# Designing a minibinder against a halobacterial adenylyltransferase/cytidyltransferase family protein

A surface that mixes charged and nonpolar groups poses a double problem. A binder must cover the greasy patches while giving each polar group it buries a partner to replace the lost water. This site, on an adenylyltransferase/cytidyltransferase family protein from Halobacteria, presented arginines, histidines and acidic residues alongside a tryptophan and several valines.

Target sequence: MSREIVGHVHGRFQPFHGGHLAYLRWAADECDELFVGVTNADPSHVRDESADPERSEPRNNPFRYHERDRMISAAVADADLGVPVRVLPFPVNRPELWEHYAPADAVHFLRVLEDWHEVKADRLREHGREVRTVRAERTVSGTEIRRRMAAGDDSWREDVPAGVSAVLDDVDGPARVRDLW

The starting design was a helical minibinder of 70 residues: SAWEEFLFIFNYLDEDDELEAILKKYSESSSEEAFQEFMKAMKEFLARNDGVVLSDETLREIFKDLTSFS

All structures and outcomes here were computed, and no binding was measured. Each design was made from the running best, initially the starting design, and compared with it.

1. A47K was predicted to leave binding about the same and was not kept. In the binder's third helix, A47 had only grazed target R55, and the lysine found no stable partner, so little was at stake locally.

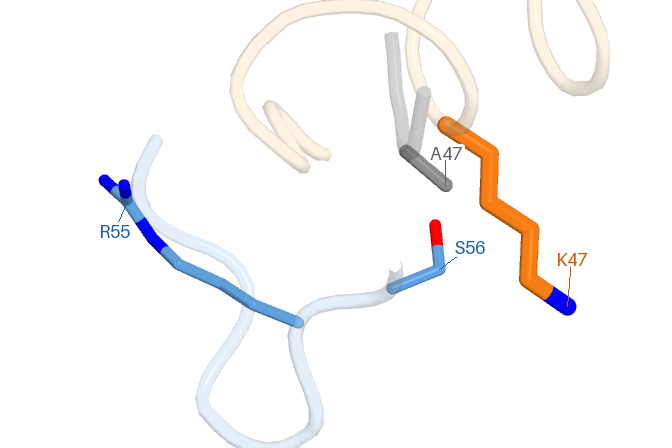
A47K is shown near target R55 and S56, with the old side chain in gray, the new one in orange and target residues in blue. These views use one predicted model apiece and draw its polar contacts as dashes; the description keeps to bonds found in a majority of the models.

2. Y12Q made little difference to predicted binding, and the tyrosine stayed. At the end of the binder's first helix, Y12 had rested against target R12 and hydrogen-bonded to target N40 and N61. Glutamine made only glancing contacts, although a new salt bridge from binder D14 to target K120 may have compensated.

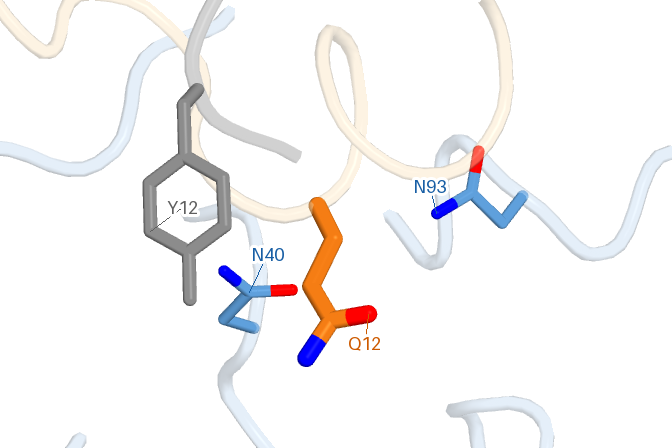
Y12Q is shown with target N40 and N93, the old binder overlaid on the new pose.

3. With D50N, predicted binding was essentially unchanged. Binder D50, in the loop after the third helix, had skimmed target N40, R55 and N61. Asparagine removed the charge and hydrogen-bonded to target E57, but binder N49 lost its packing against target N60. The starting design remained the running best.

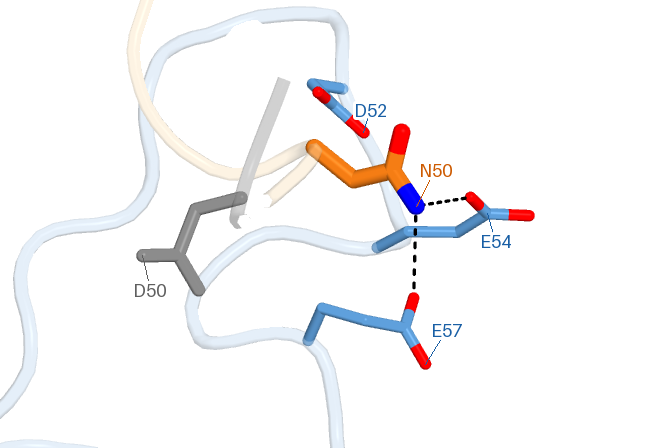
D50N is shown with target D52, E54 and E57, the old binder overlaid on the new pose.

4. E15L and E20T together were predicted to diminish binding greatly. Binder E15, in the loop after the first helix, had formed a salt bridge with target R111 and a hydrogen bond with target H20. Binder E20, in the second helix, had hydrogen-bonded to target W116 and H117. The new design could not be placed reliably and was dropped. Losing these carboxylates was a plausible cause, but their effects could not be separated.

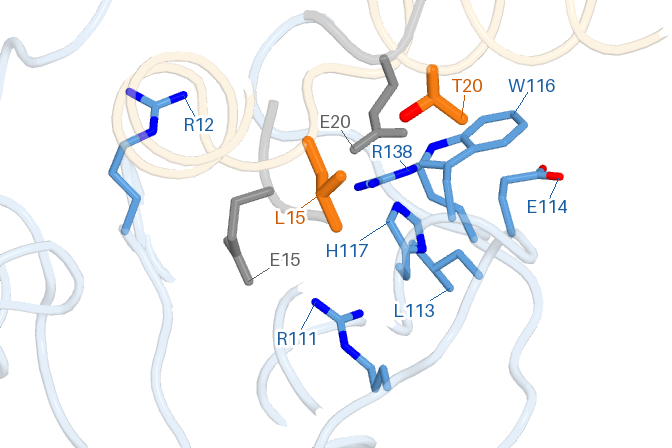
E15L and E20T are shown with target residues including R111, W116 and H117.

5. D14L was predicted to diminish binding and was set aside. In that same binder loop, D14 had lain against target H117 and formed salt bridges with target R111 and R138. Leucine cannot pair with arginine's charge, which may explain the loss, though the resulting pose was uncertain.

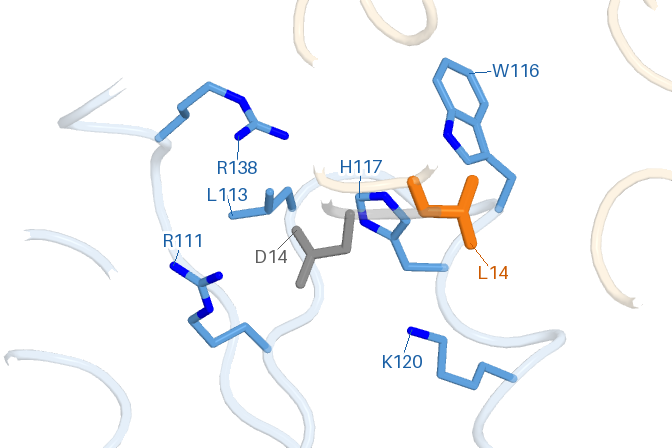
D14L is shown among target R111, H117, K120 and R138.

6. D50I was predicted to boost binding greatly, and this design became the running best. The isoleucine only brushed target D52 and R55, but the whole binder shifted. Binder N11 gained a hydrogen bond to target N93, while binder Y12 gained packing against target V46 and a backbone hydrogen bond to target N40. Losses included the salt bridge from binder D16 to target R12. Since asparagine had changed little, removing the charge seemed insufficient. The branched, nonpolar side chain may have favored the new seating, although its own contacts did not explain the gain.

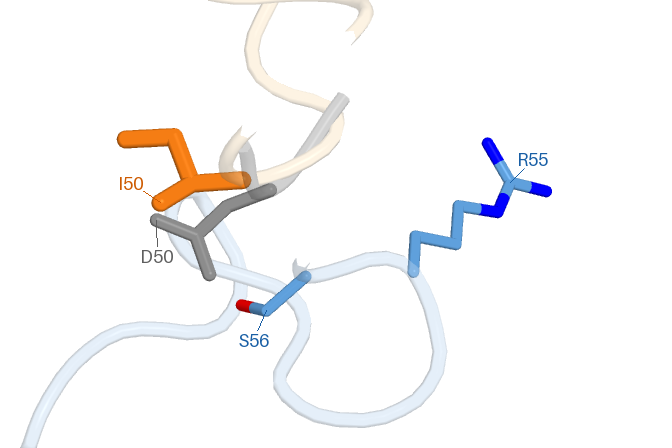
D50I is shown with target R55 and S56, the old binder overlaid on the new pose.

7. Combining D17F with L23R sharply diminished predicted binding, and neither was kept. In the binder's second helix, D17 had formed a salt bridge with target R138 and a hydrogen bond with target S141, while L23 had leaned on target W116. No dependable pose emerged. Replacing a charged partner with a ring, or a nonpolar one with a charge, could each have been responsible.

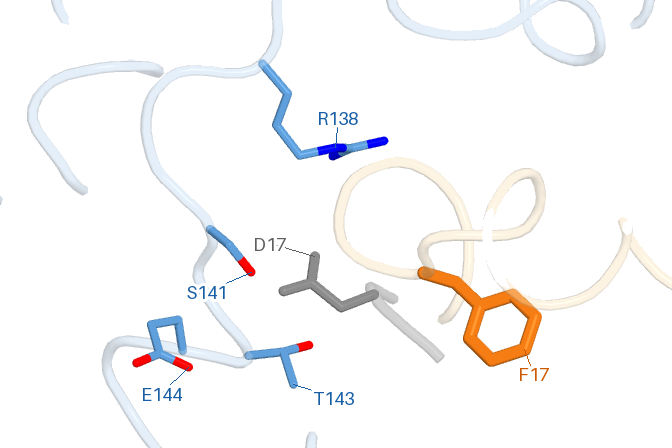
D17F is shown with target R138, S141, T143 and E144.

8. Y12H with E15S was predicted to diminish binding severely and was discarded. Histidine preserved the backbone hydrogen bond to target N40 and the packing against target V46, but lost tyrosine's hydrogen bond to target S56. Serine, short and uncharged, lost glutamate's links to target H20 and R111. Either substitution could have contributed.

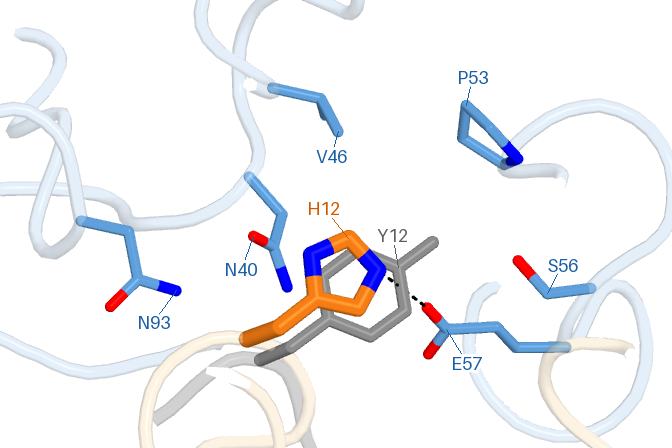
Y12H is shown with target residues including N40, V46 and S56.

9. E15A alone greatly diminished predicted binding, leaving the running best in place. Alanine made a backbone hydrogen bond to target R138, but had no group with which to engage target H20 or R111. New contacts elsewhere did not make up the difference. This design isolated binder E15 and suggested that its carboxylate anchored the loop.

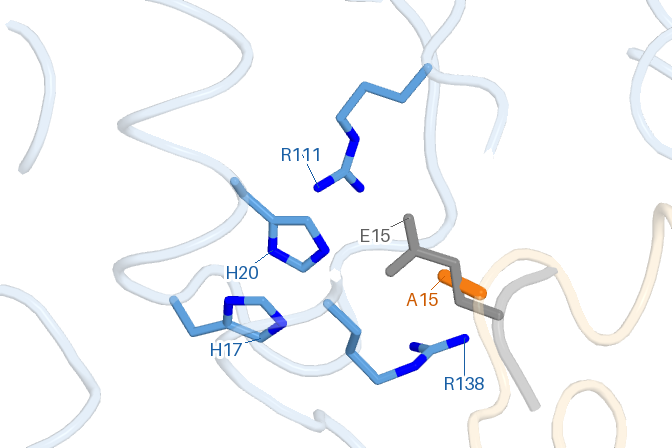
E15A is shown with target H17, H20, R111 and R138.

10. Y12E was predicted to diminish binding by a wide margin and was not adopted. The tyrosine had packed against target N40 and V46 and hydrogen-bonded to target S56, whereas glutamate merely skirted target R12, N40 and H45. Similarly sized glutamine had been tolerated, so the negative charge may have been the trouble. However, glutamine was tried before the binder shifted, and the ring may have mattered more afterward.

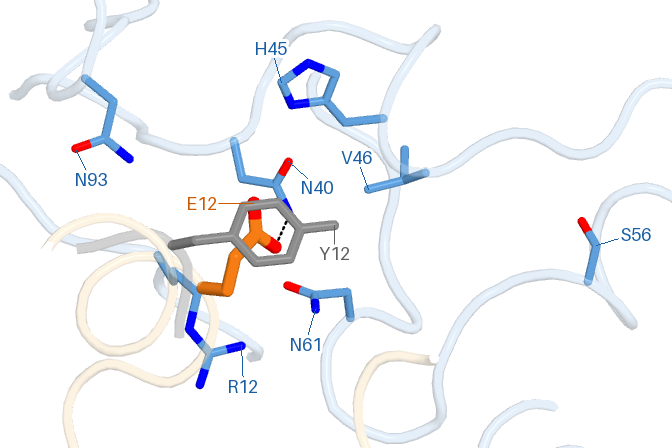
Y12E is shown with target residues including R12, N40, H45, V46 and S56.

11. The pair D16L and L23I strongly diminished predicted binding and was dropped. Binder loop residue D16 had been in only faint contact with target R12 and N60, and binder L23 had rested on target W116. The new pose was too uncertain to interpret, and the old contacts did not explain so large a loss.

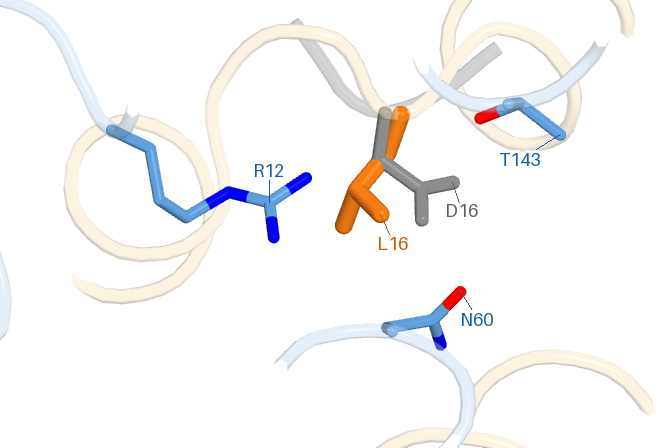
D16L is shown with target R12, N60 and T143.

12. L13F was predicted to boost binding and joined D50I in the running best. In the binder's first loop, leucine had grazed target R12, and phenylalanine only grazed target R12 and N60. The benefit may therefore have been indirect. Binder E5 gained a salt bridge to target R47, and binder S27 and I50 settled against target W116 and S56 respectively, although binder E20 lost its hydrogen bond to target W116.

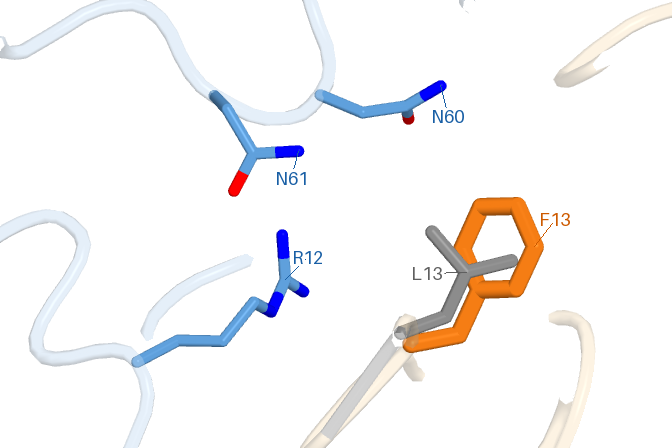
L13F is shown with target R12, N60 and N61.

13. For F8S with E15I, predicted binding was greatly diminished, and neither was retained. In the binder's first helix, F8 had packed against target V46, R47 and N93. This design removed both that ring and the carboxylate serving target H20 and R111, and its placement was unreliable. Judging from E15A, losing the glutamate might have been enough.

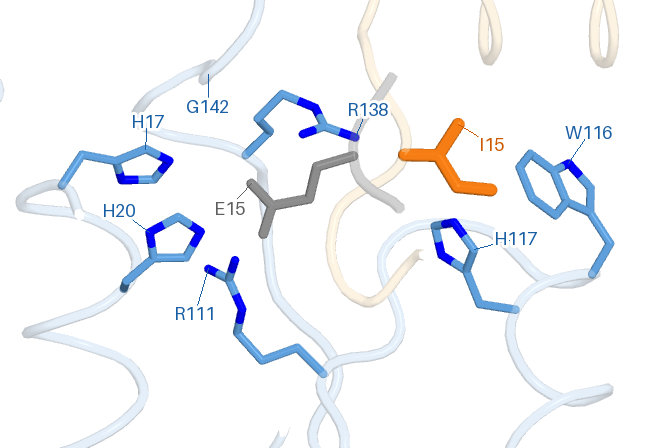
E15I is shown with target residues including H17, H20 and R111.

14. F8T and L23I were together predicted to diminish binding, so the running best stood. Threonine kept the contacts with target N93 and reached target S50 and R123, but gave up the ring's packing against target V46 and R47. Isoleucine still lay against target W116, though binder K24 no longer did. Losing the ring was a plausible cause, but L23I was never tried alone and could not be cleared.

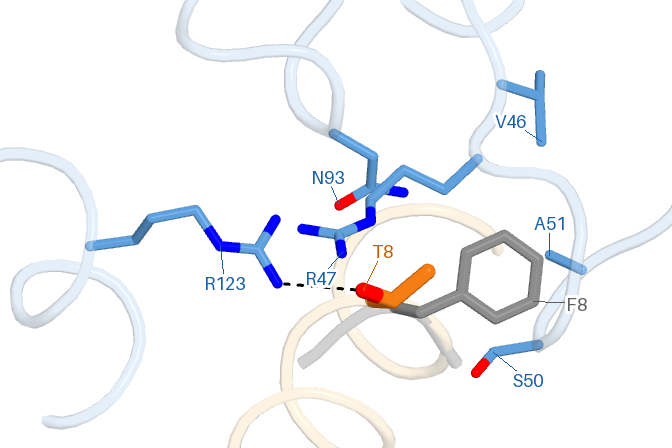
F8T is shown with target V46, R47, S50, A51, N93 and R123.

15. W3K with V52M was predicted to boost binding, and both were carried forward. In the binder's first helix, W3 had packed against target V119, whereas lysine just reached target E126. At binder loop position 52, neither valine nor methionine held a lasting contact. Lysine may have suited the nearby acid, but the contacts did not account for the gain or assign it to either substitution.

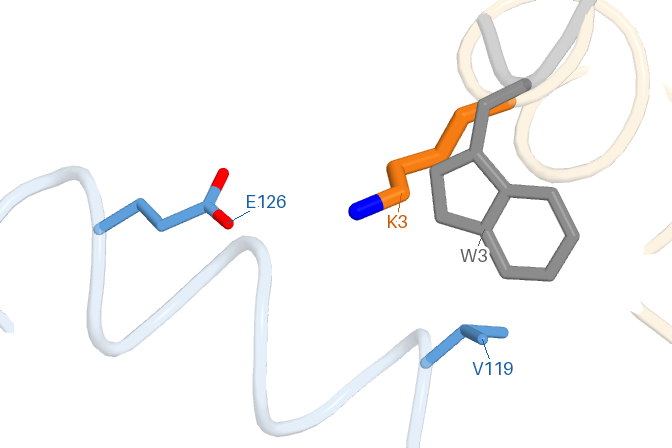
W3K is shown with target V119 and E126.

16. L7A and F10L together boosted predicted binding and entered the running best. In the binder's first helix, L7 had touched target V119, K120 and R123, and alanine retained only R123. Leucine at binder position 10 kept phenylalanine's packing against target W116 and K120 and exchanged target H117 for V119. Binder F6 now packed against target W116, and binder E20 regained its hydrogen bond to it. Smaller side chains may have let the helix fit better, though neither could be credited alone.

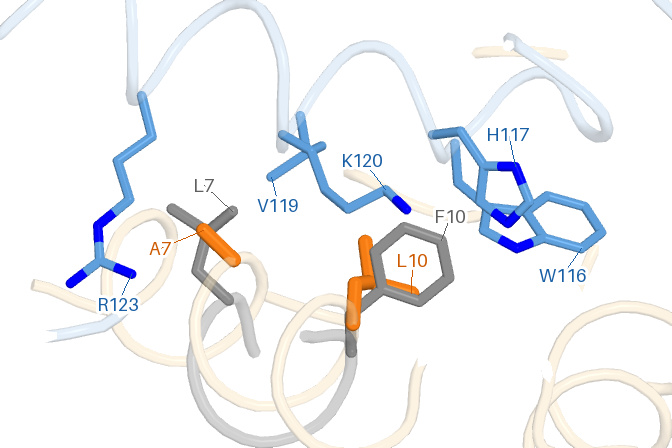
L7A and F10L are shown with target W116, H117, V119, K120 and R123.

Design 16 was the overall best, carrying W3K, L7A, F10L, L13F, D50I and V52M. It had a confidently modelled interface and was predicted to bind far better than the starting design.

Final sequence: SAKEEFAFILNYFDEDDELEAILKKYSESSSEEAFQEFMKAMKEFLARNIGMVLSDETLREIFKDLTSFS

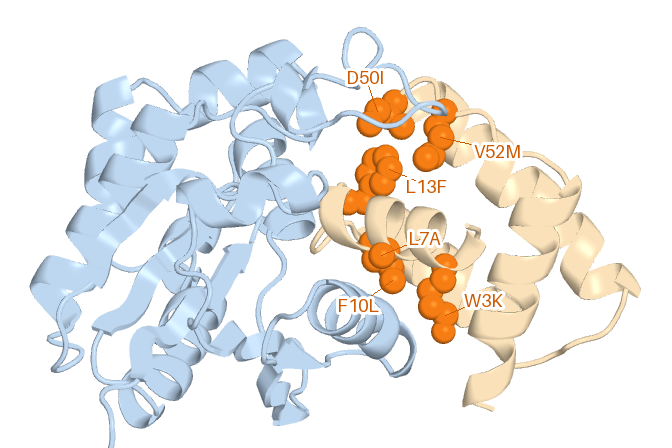
The final complex is shown with the target in pale blue, the binder in pale orange and the side chains that differ from the start as orange spheres.

Taken together, the predictions favored acidic side chains facing the target's basic groups. The clearest case was binder E15, which in the final model paired with target R111 and hydrogen-bonded to target H17 and H20. Binder D14, finally paired with target K120, was preferred over leucine. Binder D17 and E20 engaged target R138 and H117 respectively, but were only changed alongside other positions.

Around this polar center, the predictions favored nonpolar packing: aromatic binder F8 and Y12 against target V46, and leucines at binder positions 10 and 23 against target W116. They also favored isoleucine at binder position 50, phenylalanine at 13 and, as a pair, smaller side chains at 7 and 10. The changes to avoid were removing the carboxylate at binder position 14 or 15 and introducing one at position 12.